The target was diadenosine tetraphosphate hydrolase from Bacteroidota.

Target sequence: MITKFDTIEQLANGSPRQRHAYHTLQQHQIMEILTPFDPILAGTVPINIDIESSDLDIICAYQNGRDFQEYLKLHFSGFHQFQLKERFVHNESSVIANFVINDWPIEIFGQIKPSRTQAAVIHMYVEYNLLSIHGEQFRQHIIQLKKQGLKTEPAFAQALGIKGDPYLELLKLYPA

Starting minibinder sequence: NNGNFSEEELDALFEYYKKRLIAQRGAEFFEKFADFLRALLRMAKKAGLSDEEIDKLVDRFFPQ

Computed backbone of the complex, before any changes:
């Protein structure tokens, strides 16, 4: 089981952008505020494949969507460009908040299921494994594909010759 | 069967690549990524890949 991403502390000693993300999140106690919802910072920054346009994606688990929405409004509605919405896909609801701090776009994405079972976290775990297996040249190759306009999962699929839907296929590589 | 292996077939395939990966990258590397290797082989089994295609896939995912 990958536990490296259970906290954001490893960002404090990473790349300049990772350190800036760490200080941004710490300055406003973002992860601490979200503690009741088991927050995990997912996406490209924690695995060091972000590009200049990358955002901060925080995955949460809630028990009640209305309570979660009110909590997010209470704590985050004062930040620049704050938006909050609810979506329903295949009978699964999600709550999404977006705002900006220190030029970092931040997205908080919640569902009723545990954070570690959510697709964004599983994608990050699989991608982290692949980066660890391959090394720096592969990491730079992924970054270059993303700078050319590919999203992250498509970039991994192209680099590794994975056919089909990258978002579904990469999920299959997560060990149970 | 095209596209399906039994768990016994998957176990045999896993043991073959375990030995190869240990020889190429060492036992500690294998132990760290054993579950990932099994997931990759299961994905390949479900996709119906030939033995040659599985070899190429493993080489892409676990380069020397």
């Amino acid at each position: 089981m990958i536990t490296k991403f259970d906290t954001i502390e490893q960002l404090a000693n990473g790349s300049p952008r990772q350190r800036h993300a760490y200080h941004t999140l710490q300055q406003h106690q973002i992860m601490e505020i979200l503690t009741p919802f088991d927050p995990i910072l997912a996406g490209t920054v924690p695995i060091n494949i972000d590009i200049e346009s990358s955002d901060l994606d925080i995955i949460c688990a809630y028990q009640n969507g209305r309570d979660f929405q009110e909590y997010l409004k209470l704590h985050f509605s004062g930040f620049h460009q704050f938006q909050l919405k609810e979506r329903f896909v295949h009978n699964e609801s999600s709550v999404i908040a977006n705002f900006v701090i220190n030029d970092w776009p931040i997205e908080i994405f919640g569902q009723i299921k545990p954070s570690r079972t959510q697709a964004a976290v599983i994608h990050m775990y699989v991608e982290y494994n692949l980066l660890s297996i391959h090394g720096e040249q592969f990491r730079q190759h992924i970054i270059q594909l993303k700078k050319q306009g590919l999203k992250t999962e498509p970039a991994f699929a192209q680099a590794l010759g994975i056919k089909g839907d990258p978002y579904l296929e990469l999920l299959k590589l997560y060990p149970a | 069967n095209n596209g399906n292996f039994s768990e016994e077939e998957l176990d045999a395939l896993f043991e073959y690549y375990k030995k190869r990966l240990i020889a190429q990258r060492g036992a500690e590397f294998f132990e760290k990524f054993a579950d990932f290797l099994r997931a990759l082989l299961r994905m390949a089994k479900k996709a119906g890949l030939s033995d040659e295609e599985i070899d190429k896939l493993v080489d892409r995912f676990f380069p020397q």

Every structure and every effect on binding reported here came from computation rather than experiment.

## Mutant 1: F33H+A39N

F33H+A39N was predicted to loosen the binder's hold on the target relative to the starting design, which remained the running best. Both positions lay in the binder's second helix. Phe33 had rested against target residues Asn129, Ser132 and Ile133, whereas His33 hydrogen-bonded to Asn129, kept Ile133 and lost Ser132. Asn39 retained alanine's contact with target Leu173 and added a hydrogen bond to its backbone, while binder Asp35 lost touch with target Pro175. The new bonds may not have repaid the cost of removing water from polar groups beside hydrophobic residues.

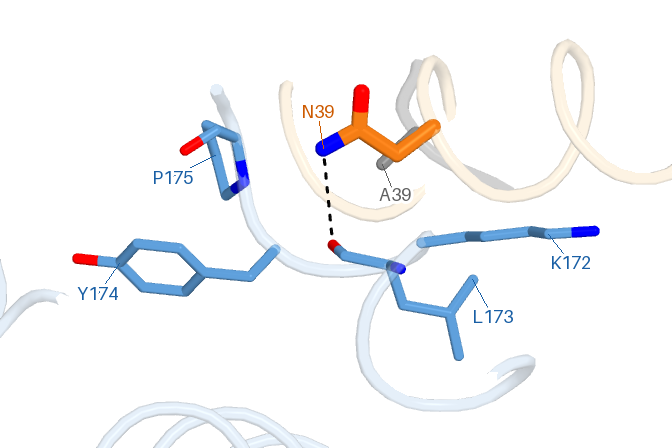
The A39N site with target Lys172, Leu173, Tyr174 and Pro175, showing the old side chain in gray, the new one in orange and the target's residues in blue. These views use one predicted model apiece and draw its polar contacts as dashes; the text goes by what most predictions agree on, which may be fewer bonds.

## Mutant 2: L40R+M43F

The modelled grip of L40R+M43F on the target was far looser than that of the running best. Further along the second helix, Leu40 and Met43 had both leaned on target Leu173, with Met43 also reaching Lys172. The mutant could not be placed reliably on the target. A charge beside a hydrophobic residue and a rigid ring replacing a flexible chain were both plausible liabilities.

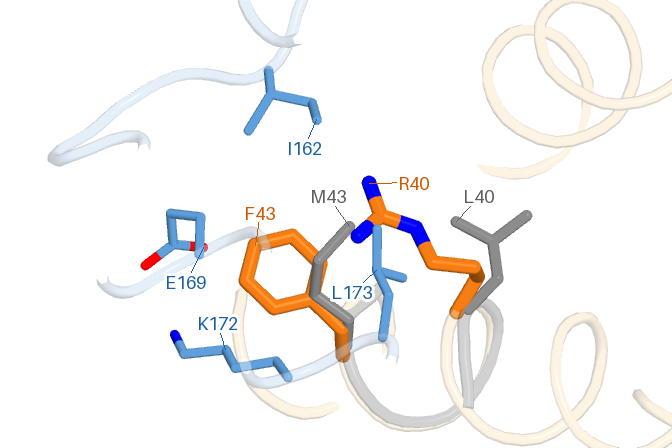
M43F and L40R laid onto the earlier design's pose, with target Ile162, Glu169, Lys172 and Leu173.

## Mutant 3: L40F+M43F

The predicted effect of L40F+M43F on binding was strongly negative. Both side chains facing target Leu173 remained hydrophobic, yet again no dependable bound arrangement emerged. Charge alone therefore could not account for both this result and the previous one. Crowding by the shared Phe43 was a possibility, although position 40 changed each time as well.

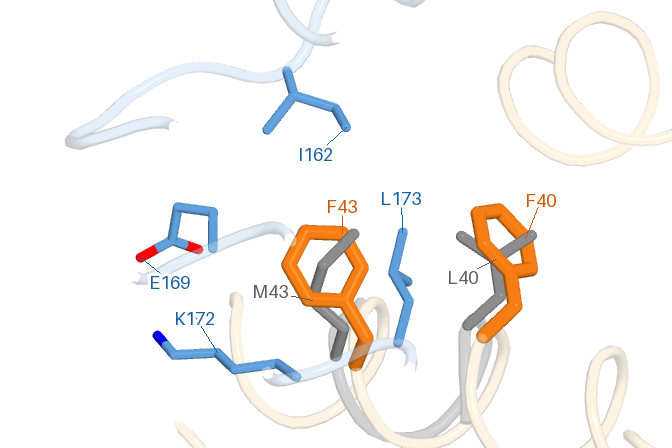
M43F and L40F with target Ile162, Glu169, Lys172 and Leu173.

## Mutant 4: F33I+A39T

Were the binder to take on F33I+A39T, the expected result would be a large loss of binding. The placement of this mutant was uncertain. Isoleucine offered less reach than the Phe33 ring that had spanned target Asn129, Ser132 and Ile133, and threonine brought a hydroxyl to where Ala39 had met target Leu173. Both new residues branch at the β-carbon, which may also have weakened the second helix.

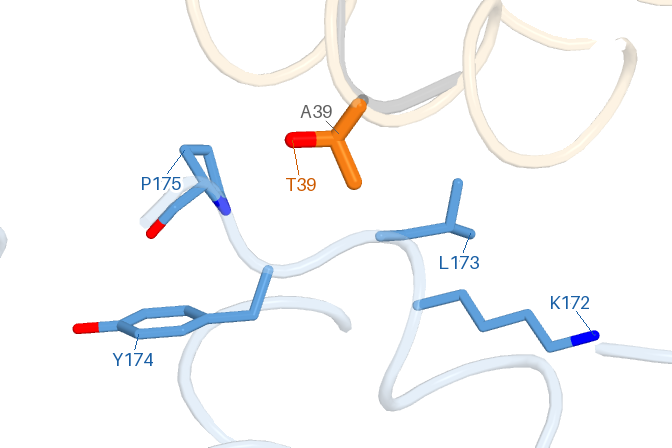
A39T laid onto the earlier design's pose, with target Lys172, Leu173, Tyr174 and Pro175.

## Mutant 5: F29M+D35V

Our model estimated that F29M+D35V greatly diminished binding. In the binder's second helix, Phe29 had lain against target Ile133 and Asp35 against target Pro175. With no trustworthy complex to inspect, the cause could only be inferred: methionine lacks the flat, rigid face of an aromatic ring, and valine, although chemically compatible with proline, is a poor helix former.

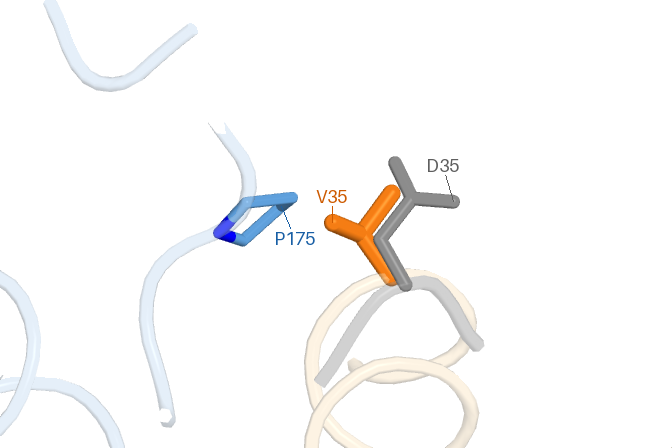
D35V with target Pro175.

## Mutant 6: R25M+F61S

If R25M+F61S were engineered into the binder, the target would be expected to find it a much looser partner. Arg25, in the binder's first helix, had hydrogen-bonded to the backbone of target Ile133, a bond that methionine's side chain cannot donate. Phe61, in the third helix, had nestled among target Leu130, Leu160, Ile162 and Leu173, with its backbone bonded to His134. Serine offered little to that hydrophobic cluster, but the mutant had no well-defined position on the target, and the two effects could not be separated.

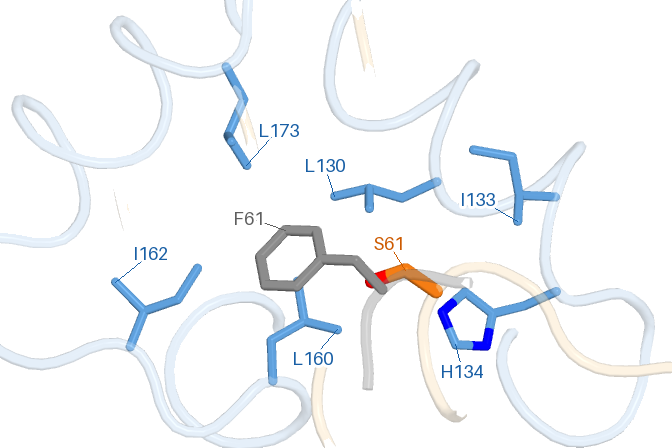
F61S with target Leu130, Ile133, His134, Leu160, Ile162 and Leu173.

## Mutant 7: R25F+F61V

R25F+F61V left the binder's computed hold on the target far looser than that of the running best. Phe25 made no lasting contact in place of arginine's bond to target Ile133. Val61 kept the backbone hydrogen bond to target His134, which needs no particular side chain, but fell short of Leu130, Leu160, Ile162 and Leu173. A polar anchor and hydrophobic packing had thus disappeared together, and this mutant alone could not show which mattered more.

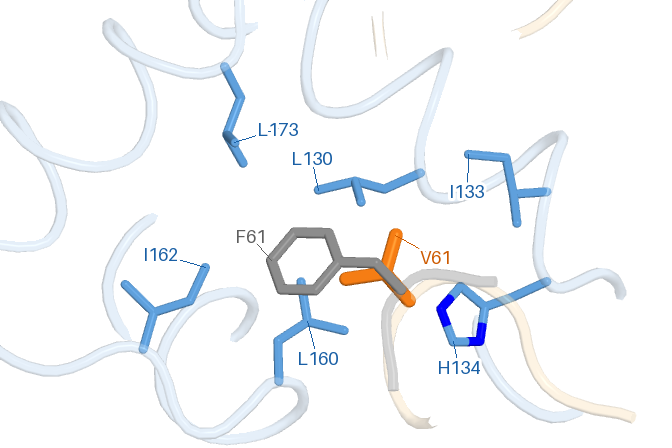
F61V with target Leu130, Ile133, His134, Leu160, Ile162 and Leu173.

## Mutant 8: R25D+P63V

The predicted grip of R25D+P63V was much looser than before, and the model did not settle on a bound arrangement. Aspartate, being short and negatively charged, was unlikely to reproduce the bond from Arg25 to the backbone of target Ile133. Pro63, in the binder's C-terminal loop, had rested on target His134, and valine would also have removed proline's restraint on that loop.

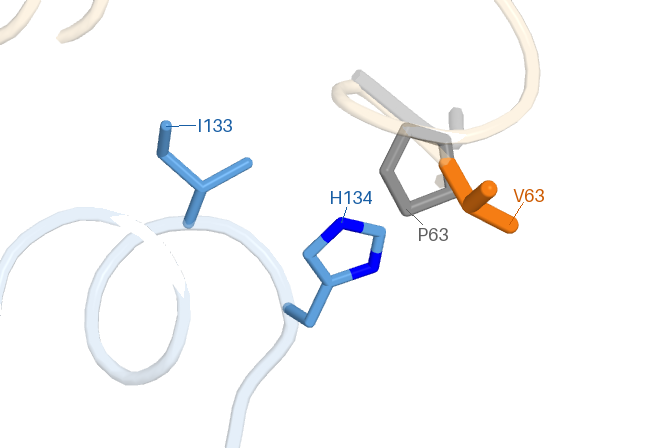
P63V with target Ile133 and His134.

## Mutant 9: D35S+F36L

The computed effect of D35S+F36L on binding was positive, and this mutant became the running best. Phe36 had packed against target Asn129, Leu130, Ile133 and Leu173, whereas Leu36 merely grazed the last three. Ser35 likewise only brushed target Pro175, which Asp35 had contacted more fully. Elsewhere, binder Ala39 gained Pro175 and Met43 lost target Lys172. These mostly lighter contacts did not explain the gain, although smaller side chains may have let the second helix sit more comfortably.

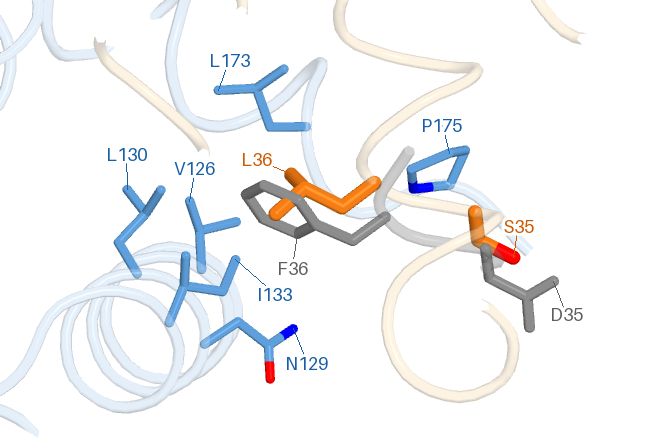
F36L and D35S with target Val126, Asn129, Leu130, Ile133, Leu173 and Pro175.

## Mutant 10: L40F+F61L

Adding L40F+F61L to the new running best was expected to bring a large loss of binding. Binder Leu40 and Phe61 had both touched target Leu173, with Phe61 also meeting Leu130, Leu160 and Ile162. Exchanging the two side chains preserved the composition but yielded no credible complex, suggesting that the location of the bulk mattered. As in mutant 3, phenylalanine at position 40 accompanied a steep predicted decline.

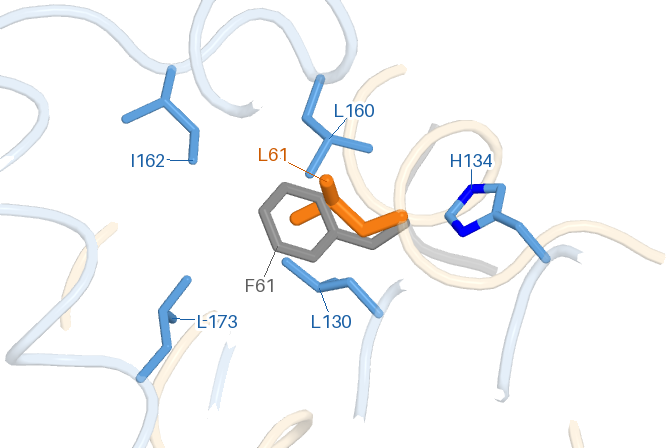
F61L laid onto the earlier design's pose, with target Leu130, His134, Leu160, Ile162 and Leu173.

## Mutant 11: L36M+R60K

Our model estimated that L36M+R60K scarcely changed binding, so the running best was retained. Met36 packed against target Leu130, replacing the glancing contacts of Leu36 with Leu130, Ile133 and Leu173. In the binder's third helix, Lys60 preserved both arginine's backbone hydrogen bond to target His134 and its packing on Leu160. Each mutation was conservative, and lysine's long aliphatic stem could plausibly serve as well as arginine's.

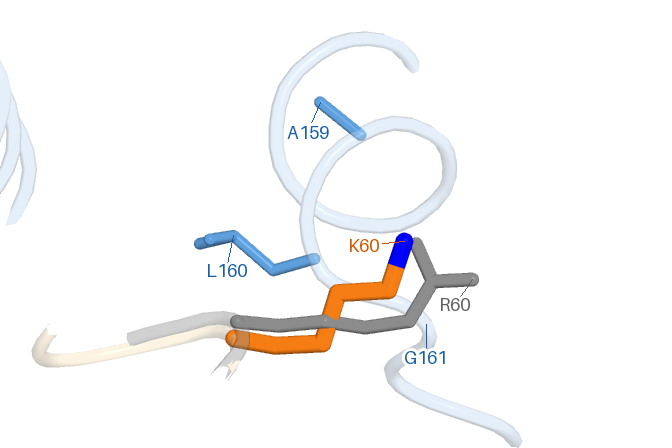
R60K with target Ala159, Leu160 and Gly161.

## Mutant 12: L36M+P63I

With L36M+P63I engineered in, the binder was predicted to be a far looser partner for the target. Met36 again lay against target Leu130, but Ile63 made no persistent contact where Pro63 had rested on target His134. Because Met36 had been tolerated in mutant 11, suspicion fell on P63I. Proline may have both supplied a contact and shaped the loop, a reading consistent with mutant 8.

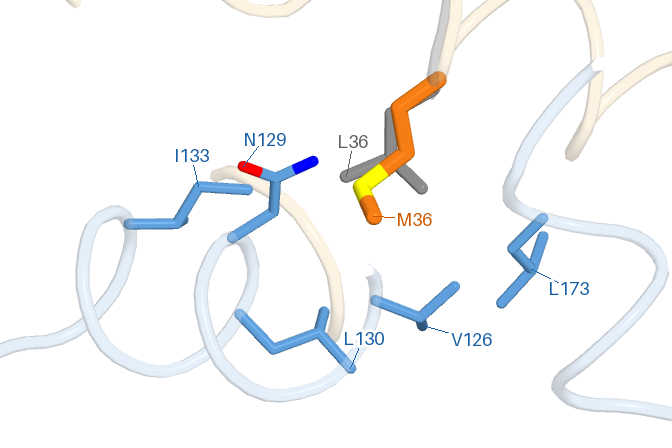
L36M with target Val126, Asn129, Leu130, Ile133 and Leu173.

## Mutant 13: R60K+F61W

R60K+F61W was predicted to leave the hold on the target much looser than in the running best. The binder could no longer be positioned with any certainty. Lys60 had maintained the contacts with target His134 and Leu160 in mutant 11, making Trp61 the likelier cause. Its larger ring system may not have fitted the space that Phe61 occupied among target Leu130, Leu160, Ile162 and Leu173.

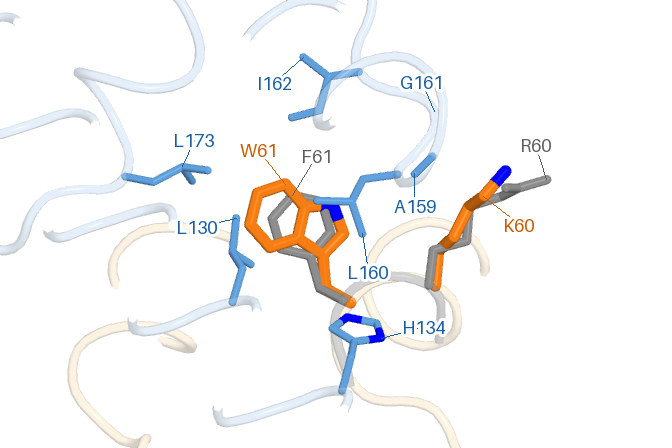
F61W and R60K with target Leu130, His134, Ala159, Leu160, Gly161, Ile162 and Leu173.

## Mutant 14: F33Y+F62M

The modelled grip of F33Y+F62M was far looser than before, with no reliable structure for the complex. Binder Phe33 had contacted target Asn129 and Ile133, and Phe62, in the C-terminal loop, had also leaned on Ile133. Tyrosine added a hydroxyl that might have been hard to accommodate, while methionine removed a ring from beside Ile133. Either could have disturbed the packing around that target residue.

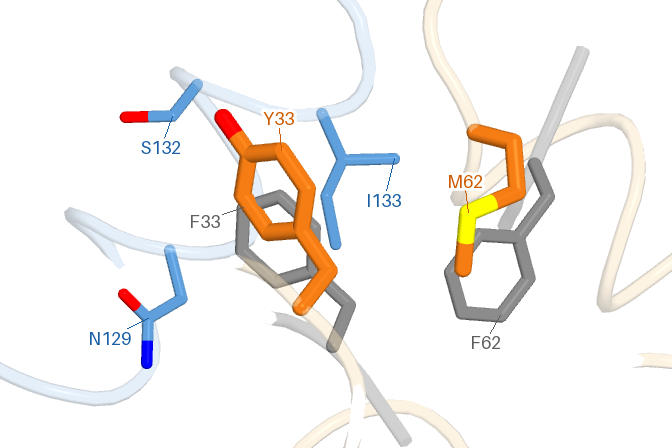
F33Y and F62M with target Asn129, Ser132 and Ile133.

## Mutant 15: L36Q+F62S

The effect of L36Q+F62S on predicted binding was sharply negative, and how the mutant would sit on the target remained unclear. Binder Leu36 had lightly touched target Leu130, Ile133 and Leu173, and Phe62 had covered part of Ile133. Both replacements were polar and probably suited this hydrophobic surface poorly. A sensitivity to losing the Phe62 ring would also fit mutant 14.

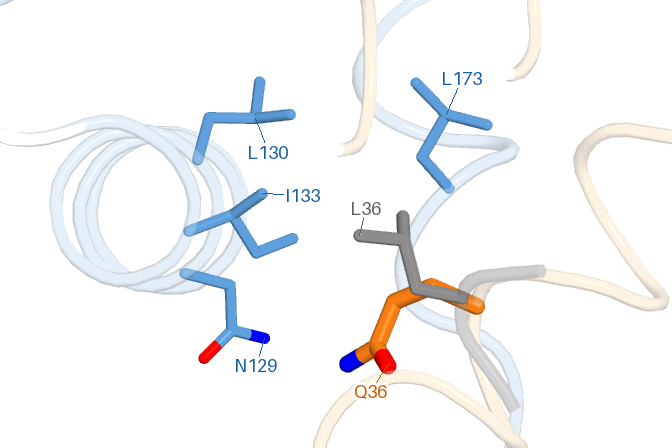
L36Q laid onto the earlier design's pose, with target Asn129, Leu130, Ile133 and Leu173.

## Mutant 16: R60M+F61V

Were the binder to adopt R60M+F61V, the expected result would be little change in binding, and the running best stood. Met60 kept the backbone bond to target His134 and the packing on Leu160, so a positive charge appeared unnecessary there. Val61 bonded to His134 through its backbone but gave up the contacts with target Leu130, Leu160, Ile162 and Leu173, and binder Ala39 lost target Pro175.

The contacts did not explain why so much packing could be spared. Since Val61 was tolerated here, R25F became the stronger suspect in mutant 7, although Met60 or the earlier D35S+F36L might have compensated.

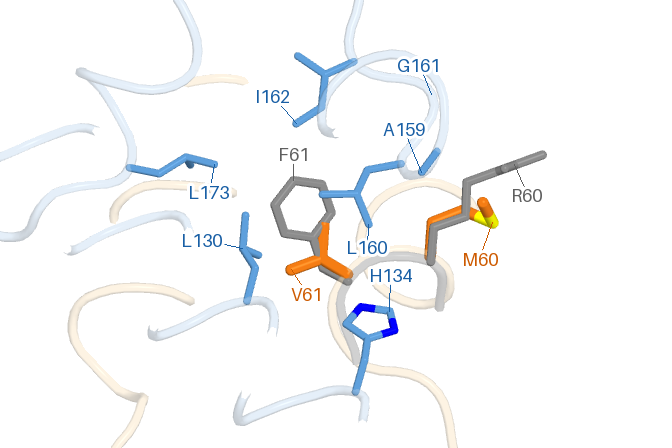
F61V and R60M with target Leu130, His134, Ala159, Leu160, Gly161, Ile162 and Leu173.

## Mutant 17: R25F+F29S

Our model estimated that R25F+F29S severely diminished binding, and it offered no convincing placement for the mutant. Both original residues had engaged target Ile133, Arg25 through a hydrogen bond to its backbone and Phe29 through packing. Phenylalanine could not donate that bond, and serine was probably too small and polar to replace the ring. Every replacement of Arg25 had now accompanied a large predicted loss, though always alongside another mutation.

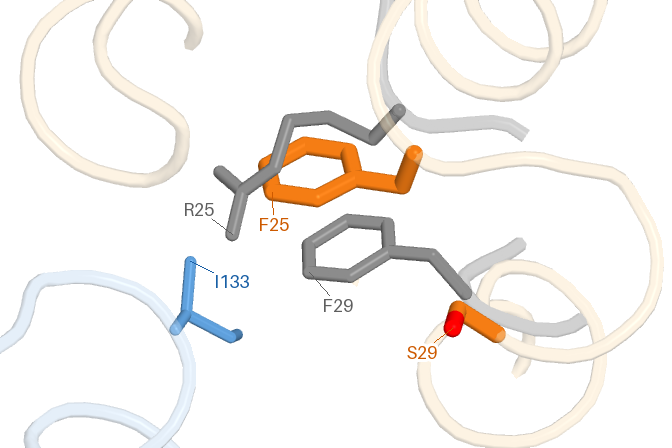
R25F and F29S with target Ile133.

## Mutant 18: G3D+A39E

If G3D+A39E were introduced, the target would be expected to find the binder a tighter partner, and this mutant became the running best. Position 3, in the binder's N-terminal loop, made no sustained contact with the target as either glycine or aspartate. Glu39 packed on target Leu173 and Pro175, just as Ala39 had. The unchanged contacts left the gain unexplained, and it could not be assigned to either mutation.

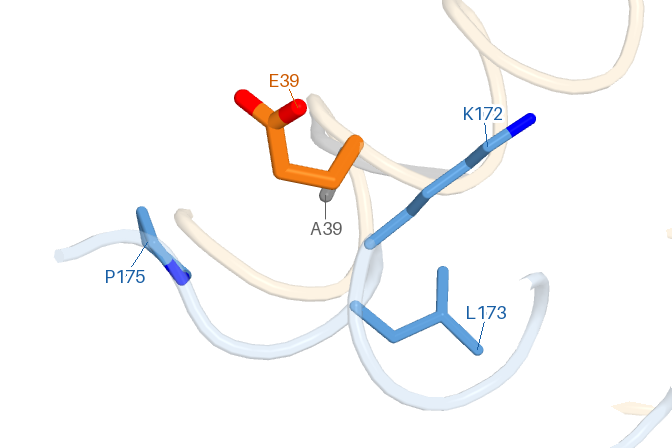
A39E with target Lys172, Leu173 and Pro175.

## Mutant 19: E39A+A47K

E39A+A47K was predicted to tighten the hold on the target further, making this the new running best. Ala47, in the binder's second helix, had made no steady contact, whereas Lys47 formed a salt bridge with target Glu169 and a hydrogen bond to the backbone of target Lys163. The restored Ala39 kept target Leu173 but lost Pro175. Binder Leu36 now packed on Leu173, and Met43 reached target Ile162. A long, positively charged side chain finding polar partners beside the hydrophobic patch offered a plausible explanation, although the reversion may have contributed.

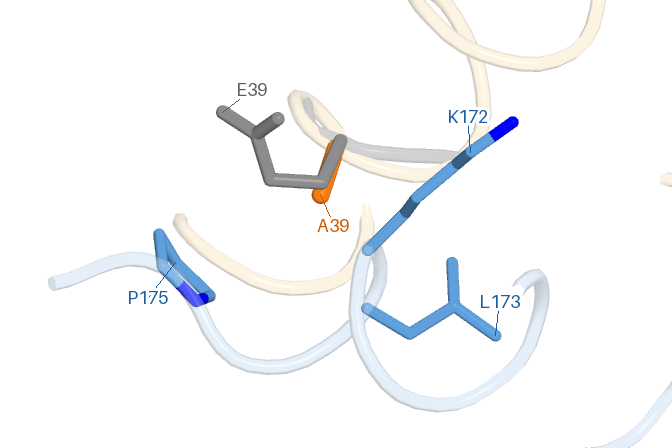
E39A with target Lys172, Leu173 and Pro175.

## The resulting design

Mutant 19 was the best design overall, carrying G3D+D35S+F36L+A47K relative to the start. Its predicted binding was far better than that of the starting design, and its interface was modelled with confidence.

Final sequence: NNDNFSEEELDALFEYYKKRLIAQRGAEFFEKFASLLRALLRMAKKKGLSDEEIDKLVDRFFPQ

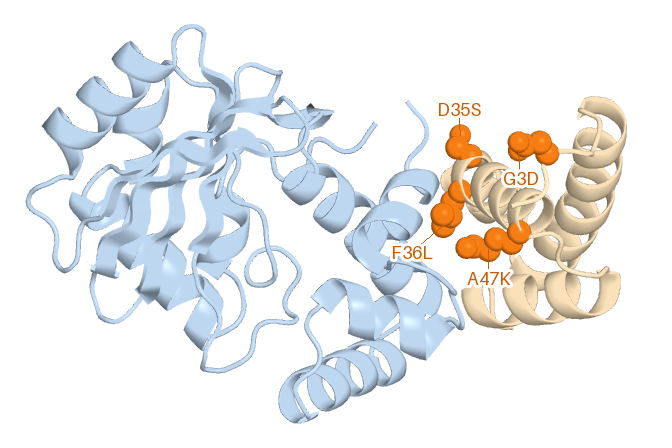
The whole final complex, with the target in pale blue, the binder in pale orange and the side chains that differ from the start as orange spheres.

Because mutations were always made in pairs, the preferences at individual positions remained inferences. Around target Ile133, the predictions favored phenylalanines at binder positions 29, 33 and 62, together with Arg25 bonding to the target backbone. Around target Leu173, they favored modest, nonpolar side chains: Leu36, Ala39, Leu40 and Met43. Methionine was tolerated at 36 and glutamate at 39, while a small serine at 35 suited the neighboring target Pro175. At the edge of this surface, Lys47 complemented target Glu169 and the Lys163 backbone.

Target His134 was engaged by the binder's backbone at positions 60 and 61 and by Pro63. Position 60 accepted arginine, lysine or methionine, each long enough to lie against target Leu160. Phe61 filled the hydrophobic cluster of target Leu130, Leu160, Ile162 and Leu173, although valine was tolerated alongside Met60.

The predictions disfavored replacing Arg25, Pro63 or the rings around Ile133, adding bulk at 40, 43 or 61, and placing polar side chains against the center of the hydrophobic surface. They favored a binder that covered this surface without crowding it and placed its charged anchors at the rim.